# Side-chain substitutions in a minibinder against an HsdR N-terminal domain protein

The target is a type I restriction enzyme HsdR N-terminal domain-containing protein from a Bacteroidales bacterium: MNNFPALNFPTFDFSLEQHQQQWYIFDIIRKKKILLTPEEWVRQHLIRFLIDYLNYPISLIQVEYGINIKQKQFRIDVAAFSRLSMPLLLCECKAPTIKLSPKTIGQAAMYNLHQQAPYLLITNGLTHYCSHYDGQQWHTLKEIPDFEKIGID

The starting binder has 72 residues: VSFEEIEELAEKMKDISPESFEQALNLLQKLYRLIERLENEGDEMSKEEKKEIKEEIRETVRDIKEVYKKFQ

The two are predicted to dock like this:
């Protein structure tokens, strides 16, 4: 599968199905088979990494989370919430062939203007950047944080 | 205010790094907050307040351009 390369995430036991020469992947958040695209490949790896390795509760993760900015509707690829149901981590995913760029940074910043999540993540599955807002500035982290360290708020 | 010029410069950046991610994120968030404040509160602001915010927007755009040039 040339469009679904090995990523800089662990491997996961995905439920994959081929129909009419197109691949579908089972999404455990939305509980349905989704057309597998290169970006979806990244998104599904991120979701499983958050759950299986970083202890994010499944019930506190939303996929394609709808927001409204200036009367236009947008969707955040992956959003995780704290145990107080506050936005915690907002994630933007790109296909592995797409270079992460300042445009990707701008999308994350714009989506978070009203959500005010203290953590932002951008990824193309090969390179990941995560940042934390300390109340004054964003600081880039060396790793995506474990939910047990940040999820109380 | 149109973001087209900033987006065009962003496309010229070759790669991002932990440092450029941090600097760009802070400046873009500042820019978006200033623009939103002007759009939402501008009719209730004095001329002096509007001028100060517009000057700060211009300075922030300049700083964004400098970050993008530094990391080309």
């Amino acid at each position: 599968m040339n469009n679904f390369p090995a990523l800089n995430f662990p491997t996961f036991d995905f439920s994959l199905e081929q129909h009419q020469q197109q691949w579908y992947i089972f999404d455990i958040i939305r509980k349905k088979k989704i057309l597998l695209t290169p970006e979806e490949w990244v998104r599904q790896h991120l979701i499983r990494f958050l759950i299986d390795y970083l202890n994010y509760p499944i019930s506190l993760i939303q996929v394609e989370y709808g927001i409204n900015i200036k009367q236009k509707q947008f969707r955040i690829d992956v959003a995780a919430f704290s145990r107080l149901s506050m936005p915690l981590l907002l994630c933007e995913c790109k296909a592995p062939t797409i270079k992460l760029s300042p445009k990707t940074i701008g999308q994350a910043a714009m989506y978070n203007l009203h959500q005010q999540a203290p953590y932002l993540l951008i990824t193309n599955g090969l390179t990941h950047y995560c940042s934390h807002y300390d109340g004054q500035q964003w600081h880039t982290l060396k790793e995506i944080p474990d939910f047990e360290k940040i999820g109380i708020d | 205010v149109s973001f087209e010029e900033i987006e065009e410069l962003a496309e010229k950046m070759k790669d991002i790094s932990p440092e450029s991610f941090e600097q760009a994120l802070n400046l873009l968030q500042k820019l978006y907050r200033l623009i939103e404040r002007l759009e939402n509160e501008g009719d209730e602001m004095s001329k002096e307040e509007k001028k100060e915010i517009k000057e700060e927007i211009r300075e922030t755009v300049r700083d964004i351009k400098e970050v993008y040039k530094k990391f080309q």

The site spans a target helix carrying P102, I105, A109 and L113, the loop before it, and strands bearing Y129, Y133 and W138. The binder meets it mainly through its second helix and the preceding loop.

Every structure here, like every gain, loss or neutral effect, is a computed estimate rather than a measurement. Each mutant is made from, and compared with, the best binder so far, called the template. All substitutions are in the binder, and residues numbered above 72 always belong to the target.

## 1. Position 29

Q: Changing Q to W at position 29 would impair recognition of the target. True?

A: Not true; recognition is predicted to improve. In the binder's second helix, Q29 touches and hydrogen-bonds to target W138. Tryptophan gives up the bond but spans A109, N112, L113, Y133 and W138. Covering this largely hydrophobic patch probably outweighs the polar contact. The mutant becomes the template.

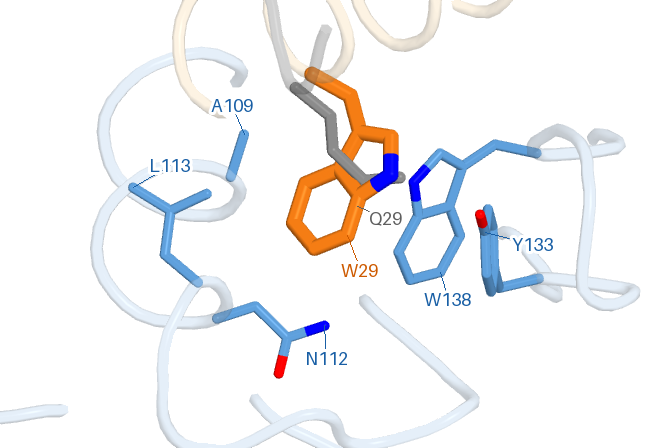
Q to W at position 29, with the old side chain gray, the new one orange, and target A109, N112, L113, Y133 and W138 blue. Throughout, dashed lines are the polar contacts of just the one model drawn; only those that persist from model to model count as bonds in the text.

## 2. Positions 11, 26 and 36

Q: Do E to Y at position 11, N to F at position 26 and E to Q at position 36 compromise recognition?

A: Yes, predicted recognition is severely compromised. In the template, binder E11 forms a salt bridge with target K103, N26 hydrogen-bonds to the W138 backbone, and E36 to H114. The mutant cannot be placed reliably on the target. Disrupting these polar links may be responsible, but no single substitution can be blamed. The template stays.

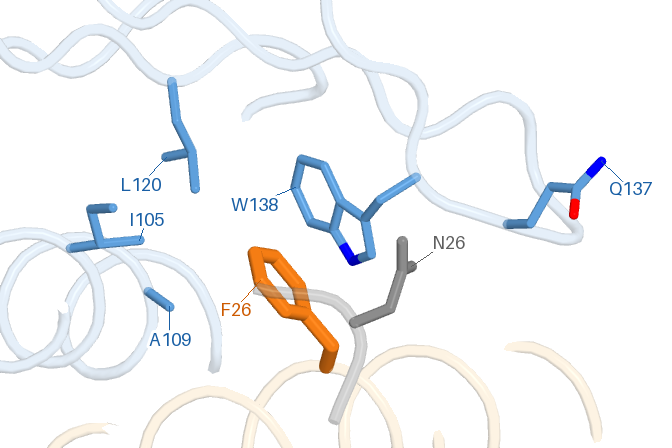
N to F at position 26, with target I105, A109, L120, Q137 and W138.

## 3. Position 36

Q: Does E to K at position 36 reduce the binder's affinity for the target?

A: Yes, it reduces predicted affinity. Binder E36, late in the second helix, hydrogen-bonds to target H114, whereas lysine only grazes L113 and H114. The likely cost is losing that bond with no snug packing in exchange. The substitution is dropped.

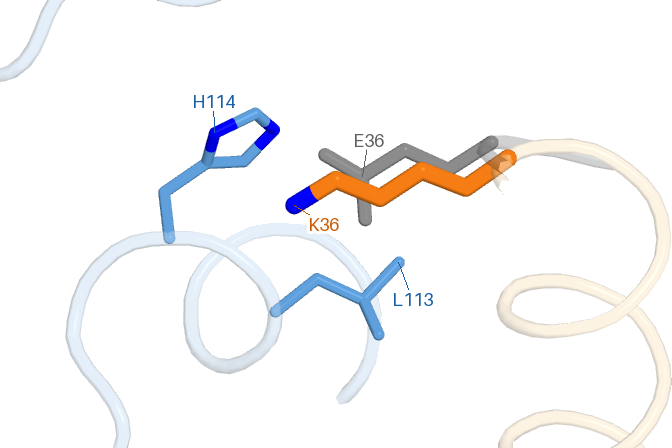
E to K at position 36, beside target L113 and H114.

## 4. Position 21

Q: Characterise the binding outcome of F to A at position 21.

A: Impaired binding is predicted. Early in the second helix, binder F21 lies against target I105, I122, Y129, S131 and T140. Alanine reaches only Y129, and binder P18 loses its own contact with that residue. A lone methyl group seems too small for this space. The template is unchanged.

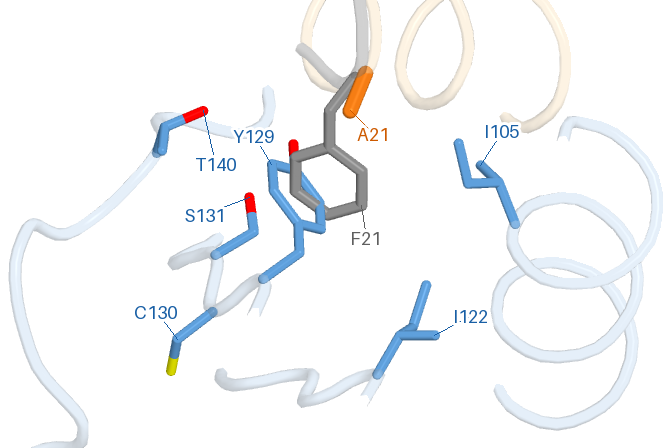
F to A at position 21, with target I105, I122, Y129, C130, S131 and T140.

## 5. Position 24

Q: Explain briefly how A to F at position 24 changes binding.

A: It boosts predicted binding. Binder A24, in the second helix, hardly reaches target I105. Phenylalanine rests on P102, and binder D15 gains contact with K99. Aromatic rings often sit well against proline, which plausibly explains the gain. This mutant is the new template.

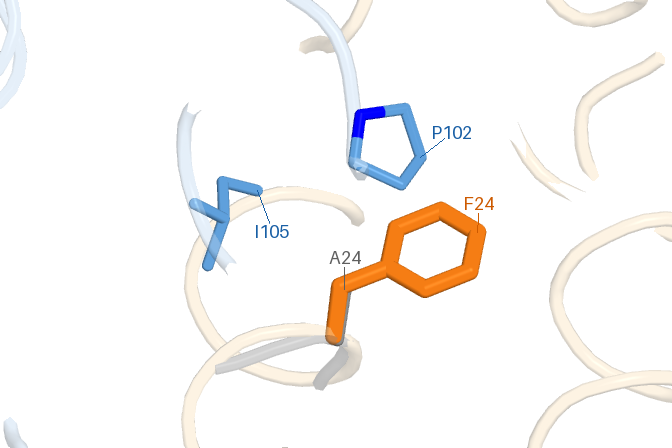
A to F at position 24, near target P102 and I105.

## 6. Positions 10, 21 and 36

Q: Combining A to M at position 10, F to V at position 21 and E to L at position 36 would impair recognition. True?

A: Not true; modelled recognition improves. In the binder's first helix, M10 meets target P102 and K103 as alanine does, but offers more nonpolar surface. V21 keeps only Y129 of the ring's partners, and L36 touches H114 without the hydrogen bond. Binder I16 trades its backbone bond to Y129 for one with the L100 backbone. The individual effects cannot be separated, and all three substitutions enter the template.

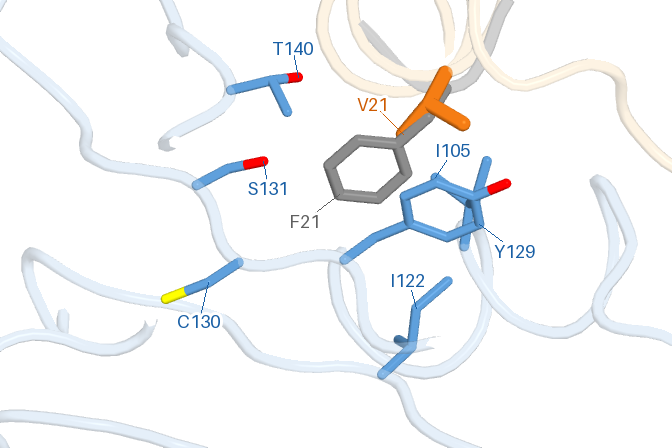
F to V at position 21, with target I105, I122, Y129, C130, S131 and T140.

## 7. Position 14

Q: Does K to G at position 14 compromise recognition of the target?

A: No, predicted recognition is essentially unaffected. In the binder's loop, K14 only skims target K99 and S101, and glycine is similarly loose against L100, S101 and P102. The lysine apparently contributes little, though the template retains it.

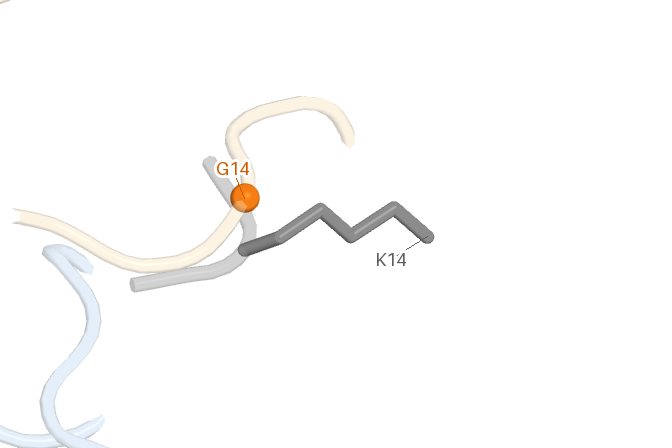
K to G at position 14, with no target residue near enough to draw.

## 8. Positions 11, 15 and 36

Q: Do E to Q at position 11, D to Y at position 15 and L to V at position 36 reduce affinity?

A: Yes, they lower the expected affinity. Neutral Q11 loses the binder's salt bridge to target K103. Y15 merely brushes K99 through P102, where aspartate rests on K99, and the shorter V36 leaves H114 and scarcely meets L113. Any of these losses could matter. None of the substitutions is kept.

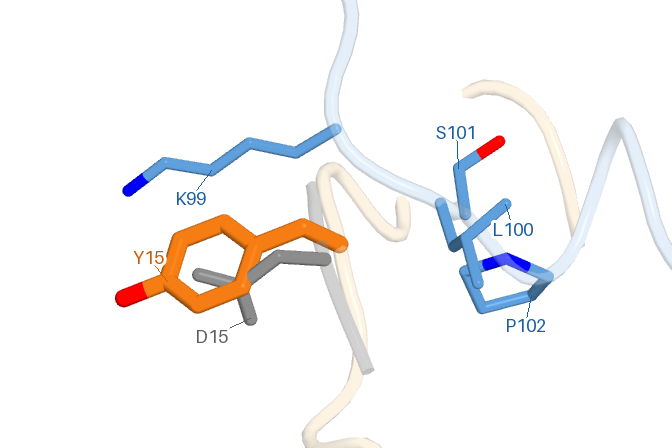
D to Y at position 15, beside target K99, L100, S101 and P102.

## 9. Position 32

Q: Characterise the binding outcome of Y to F at position 32.

A: Binding is predicted to stay about the same. Either ring, projecting from the binder's second helix, covers target G106, A109, M110 and L113. This suggests that the hydroxyl is dispensable. The template keeps tyrosine.

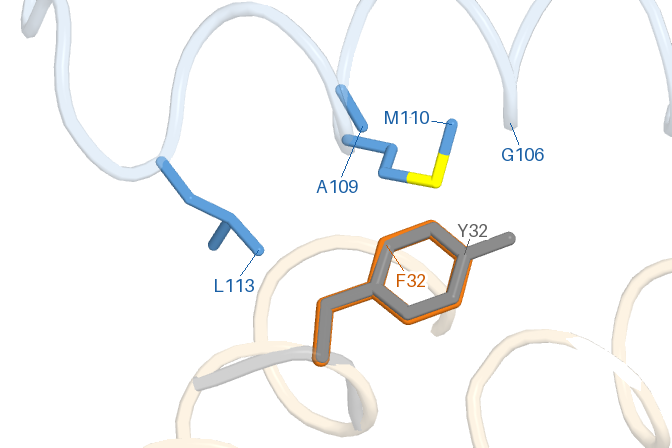
Y to F at position 32, against target G106, A109, M110 and L113.

## 10. Positions 3, 16 and 21

Q: Explain how F to M at position 3, I to V at position 16 and V to Y at position 21 change binding.

A: They leave predicted binding much as it is. Binder position 3 loses its hold on target L113, and V16 exchanges I105 for Y129. Meanwhile Y21 adds I105, I122 and a hydrogen bond to S131, and binder D15 forms a salt bridge with K99. Gains and losses may cancel. The template stands.

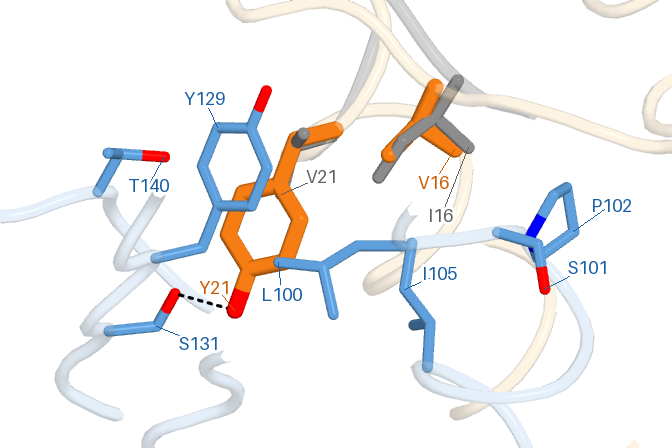
I to V at position 16 and V to Y at position 21, with target L100, P102, I105, Y129 and S131.

## 11. Positions 11, 16 and 29

Q: Together, E to D at position 11, I to V at position 16 and W to Q at position 29 would impair recognition. True?

A: True, predicted recognition is greatly impaired. Binder D11 preserves the salt bridge to target K103, but V16 loses I105, and Q29 withdraws to W138 alone. Mutant 1 makes the return to glutamine a likely contributor, although its share is not isolated here. The mutant is discarded.

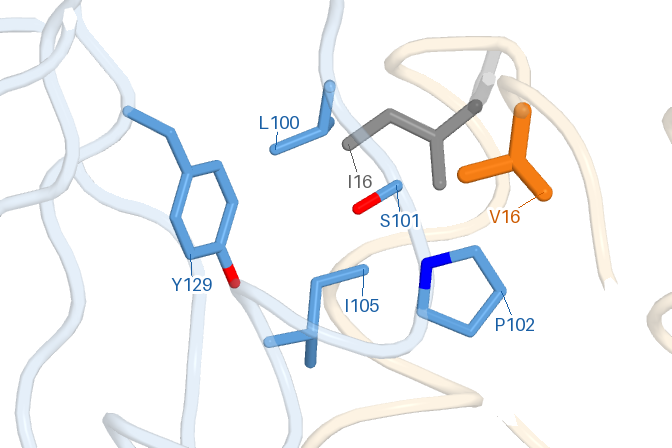
I to V at position 16, with target L100, S101, P102, I105 and Y129.

## 12. Position 16

Q: Does I to V at position 16, on its own, compromise recognition?

A: Yes, computed recognition suffers. From the binder's loop, I16 nestles against target L100, S101, P102 and I105 while its backbone bonds to that of L100. Valine retains only S101 and P102, and the bond disappears. Isoleucine's extra carbon appears to help seat the loop, and it stays in the template.

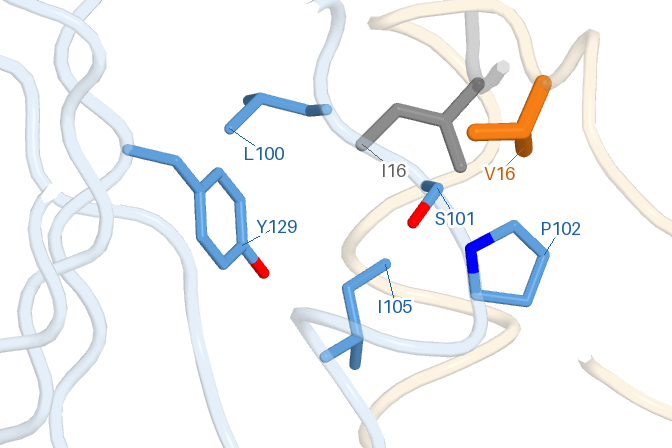
I to V at position 16, near target L100, S101, P102, I105 and Y129.

## 13. Position 7

Q: Does E to L at position 7 reduce the binder's affinity for the target?

A: Yes, predicted affinity falls. In the first helix, binder E7 scarcely reaches target M110, while leucine makes firm contact. Elsewhere, binder E22 loses packing against W138 and H139 but gains a hydrogen bond to T140, and V21 reaches I105. These mixed changes do not clearly explain the decline. The template keeps E7.

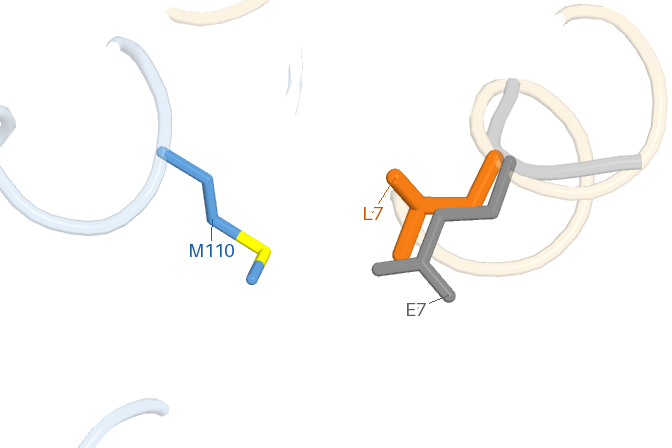
E to L at position 7, beside target M110.

## 14. Position 16

Q: Characterise the binding outcome of I to S at position 16.

A: Weaker binding is expected. Serine keeps the backbone bond to target L100 but packs only against S101, giving up the nonpolar contacts with L100, P102 and I105. With mutant 12, this suggests that hydrophobic bulk matters here even when the bond survives. Serine is not adopted.

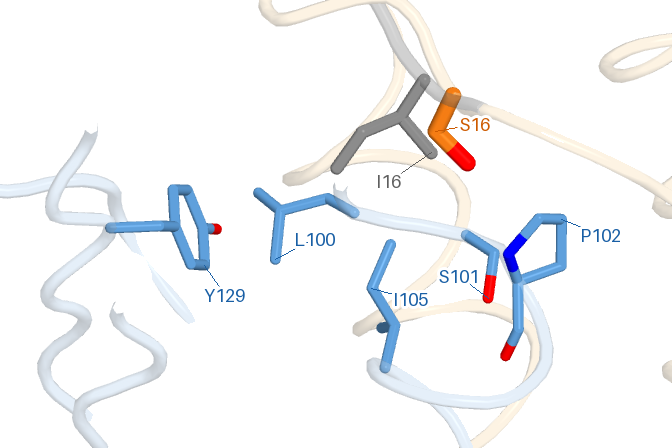
I to S at position 16, with target L100, S101, P102, I105 and Y129.

## 15. Positions 10, 15 and 24

Q: Explain how M to A at position 10, D to P at position 15 and F to L at position 24 change binding.

A: They erode predicted binding. Binder A10 leaves target P102 and K103, and P15 leaves K99, although L24 touches both P102 and I105. The binder settles in a different position, losing the salt bridge from E11 to K103. Smaller side chains or proline's constrained backbone could be responsible. The template is retained.

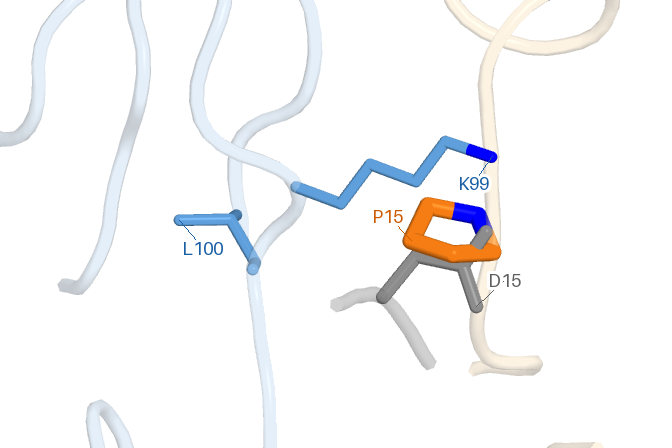
D to P at position 15, near target K99 and L100, with the old binder laid onto the new pose.

## 16. Position 28

Q: Changing L to F at position 28 would impair recognition of the target. True?

A: Not true; predicted recognition stays roughly steady. Midway along the second helix, binder L28 touches target I105, whereas phenylalanine meets P102 and G106. Binder V21 and F24 pick up I105, while M10 loses P102. The packing seems merely redistributed, and the template keeps leucine.

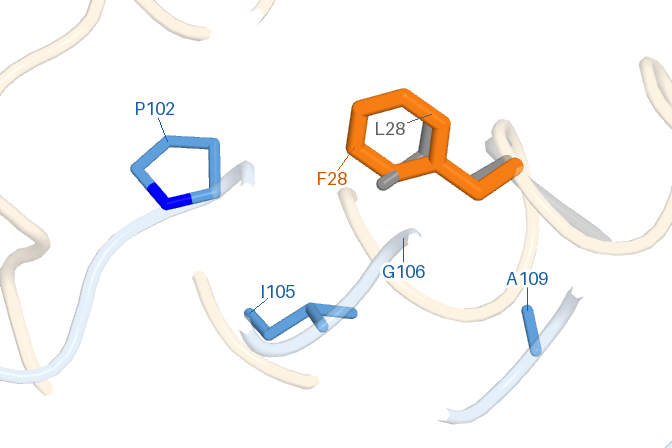
L to F at position 28, with target P102, I105, G106 and A109.

## 17. Position 29

Q: Does W to I at position 29 compromise recognition of the target?

A: No, modelled recognition is about the same. Isoleucine holds target A109 and W138 but gives up N112, L113 and Y133. Since glutamine does worse than tryptophan, hydrophobic contact with A109 and W138 may count for more than the ring's full reach. W29 remains in the template.

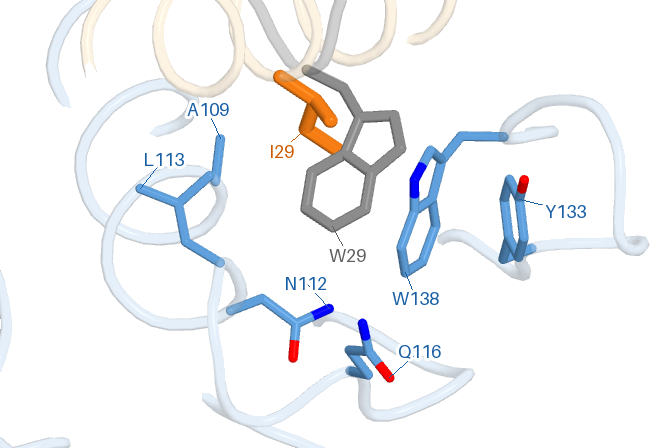
W to I at position 29, with target A109, N112, L113, Q116, Y133 and W138.

## 18. Positions 7, 22 and 32

Q: Do E to K at position 7, E to D at position 22 and Y to W at position 32 reduce affinity?

A: Yes, computed affinity drops. Binder K7 loses glutamate's faint contact with target M110. The shorter D22 bonds to T140 but no longer reaches W138. W32 replaces packing against G106 with a hydrogen bond to its backbone, and binder F3 loses L113. The new bonds may not repay the lost packing, but the cause is not isolated. The template stays.

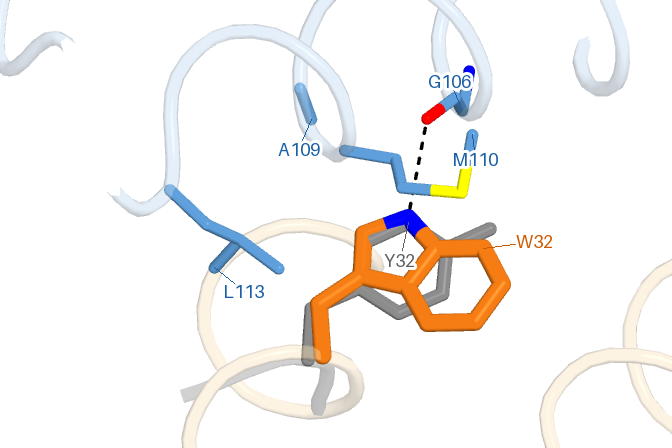
Y to W at position 32, against target G106, A109, M110 and L113.

## 19. Position 25

Q: Characterise the binding outcome of L to Q at position 25.

A: Essentially unchanged binding is predicted. Both side chains reach from the binder's second helix to target I105 and W138, and glutamine adds a hydrogen bond to S131. That bond may offset the cost of placing an amide among nonpolar groups. The substitution is not carried forward.

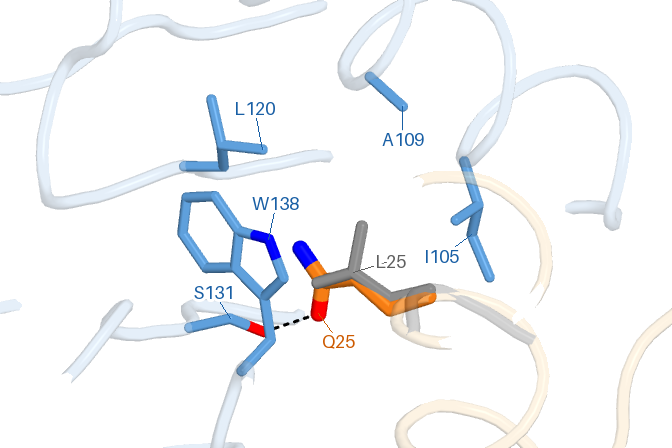
L to Q at position 25, with target I105, A109, L120, S131 and W138.

## The final design and what the target favors

The best design is mutant 6, which carries M10, V21, F24, W29 and L36 and is predicted to bind far better than the start. Its sequence is: VSFEEIEELMEKMKDISPESVEQFLNLLWKLYRLILRLENEGDEMSKEEKKEIKEEIRETVRDIKEVYKKFQ

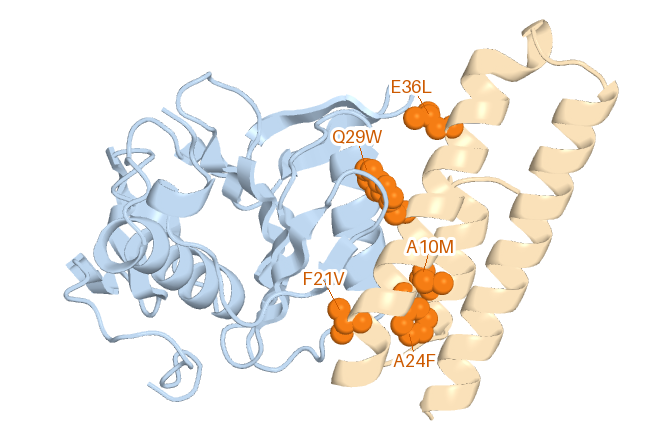
The final complex, with the target pale blue, the binder pale orange, and side chains that differ from the start as orange spheres.

The predictions favor hydrophobic cover along the target helix. The clearest gains come from phenylalanine at binder position 24, against P102, and tryptophan at 29, against A109 and W138, where isoleucine serves about equally. Position 16 prefers isoleucine, and 32 accepts tyrosine or phenylalanine. Position 28 tolerates leucine or phenylalanine, and 25 leucine or glutamine. Binder M10, V21 and L36 are supported only as a group.

Polar contacts surround this core in the model. Binder E4, E11 and E39 pair with target K72, K103 and K70 respectively, while binder I16, E22 and N26 hydrogen-bond to the target backbone, though the separate worth of these bonds is unknown.

The predictions argue against valine or serine at binder position 16, alanine at 21, glutamine at 29, lysine at 36 and leucine at 7. That last case shows that an added hydrophobic contact does not by itself improve predicted binding.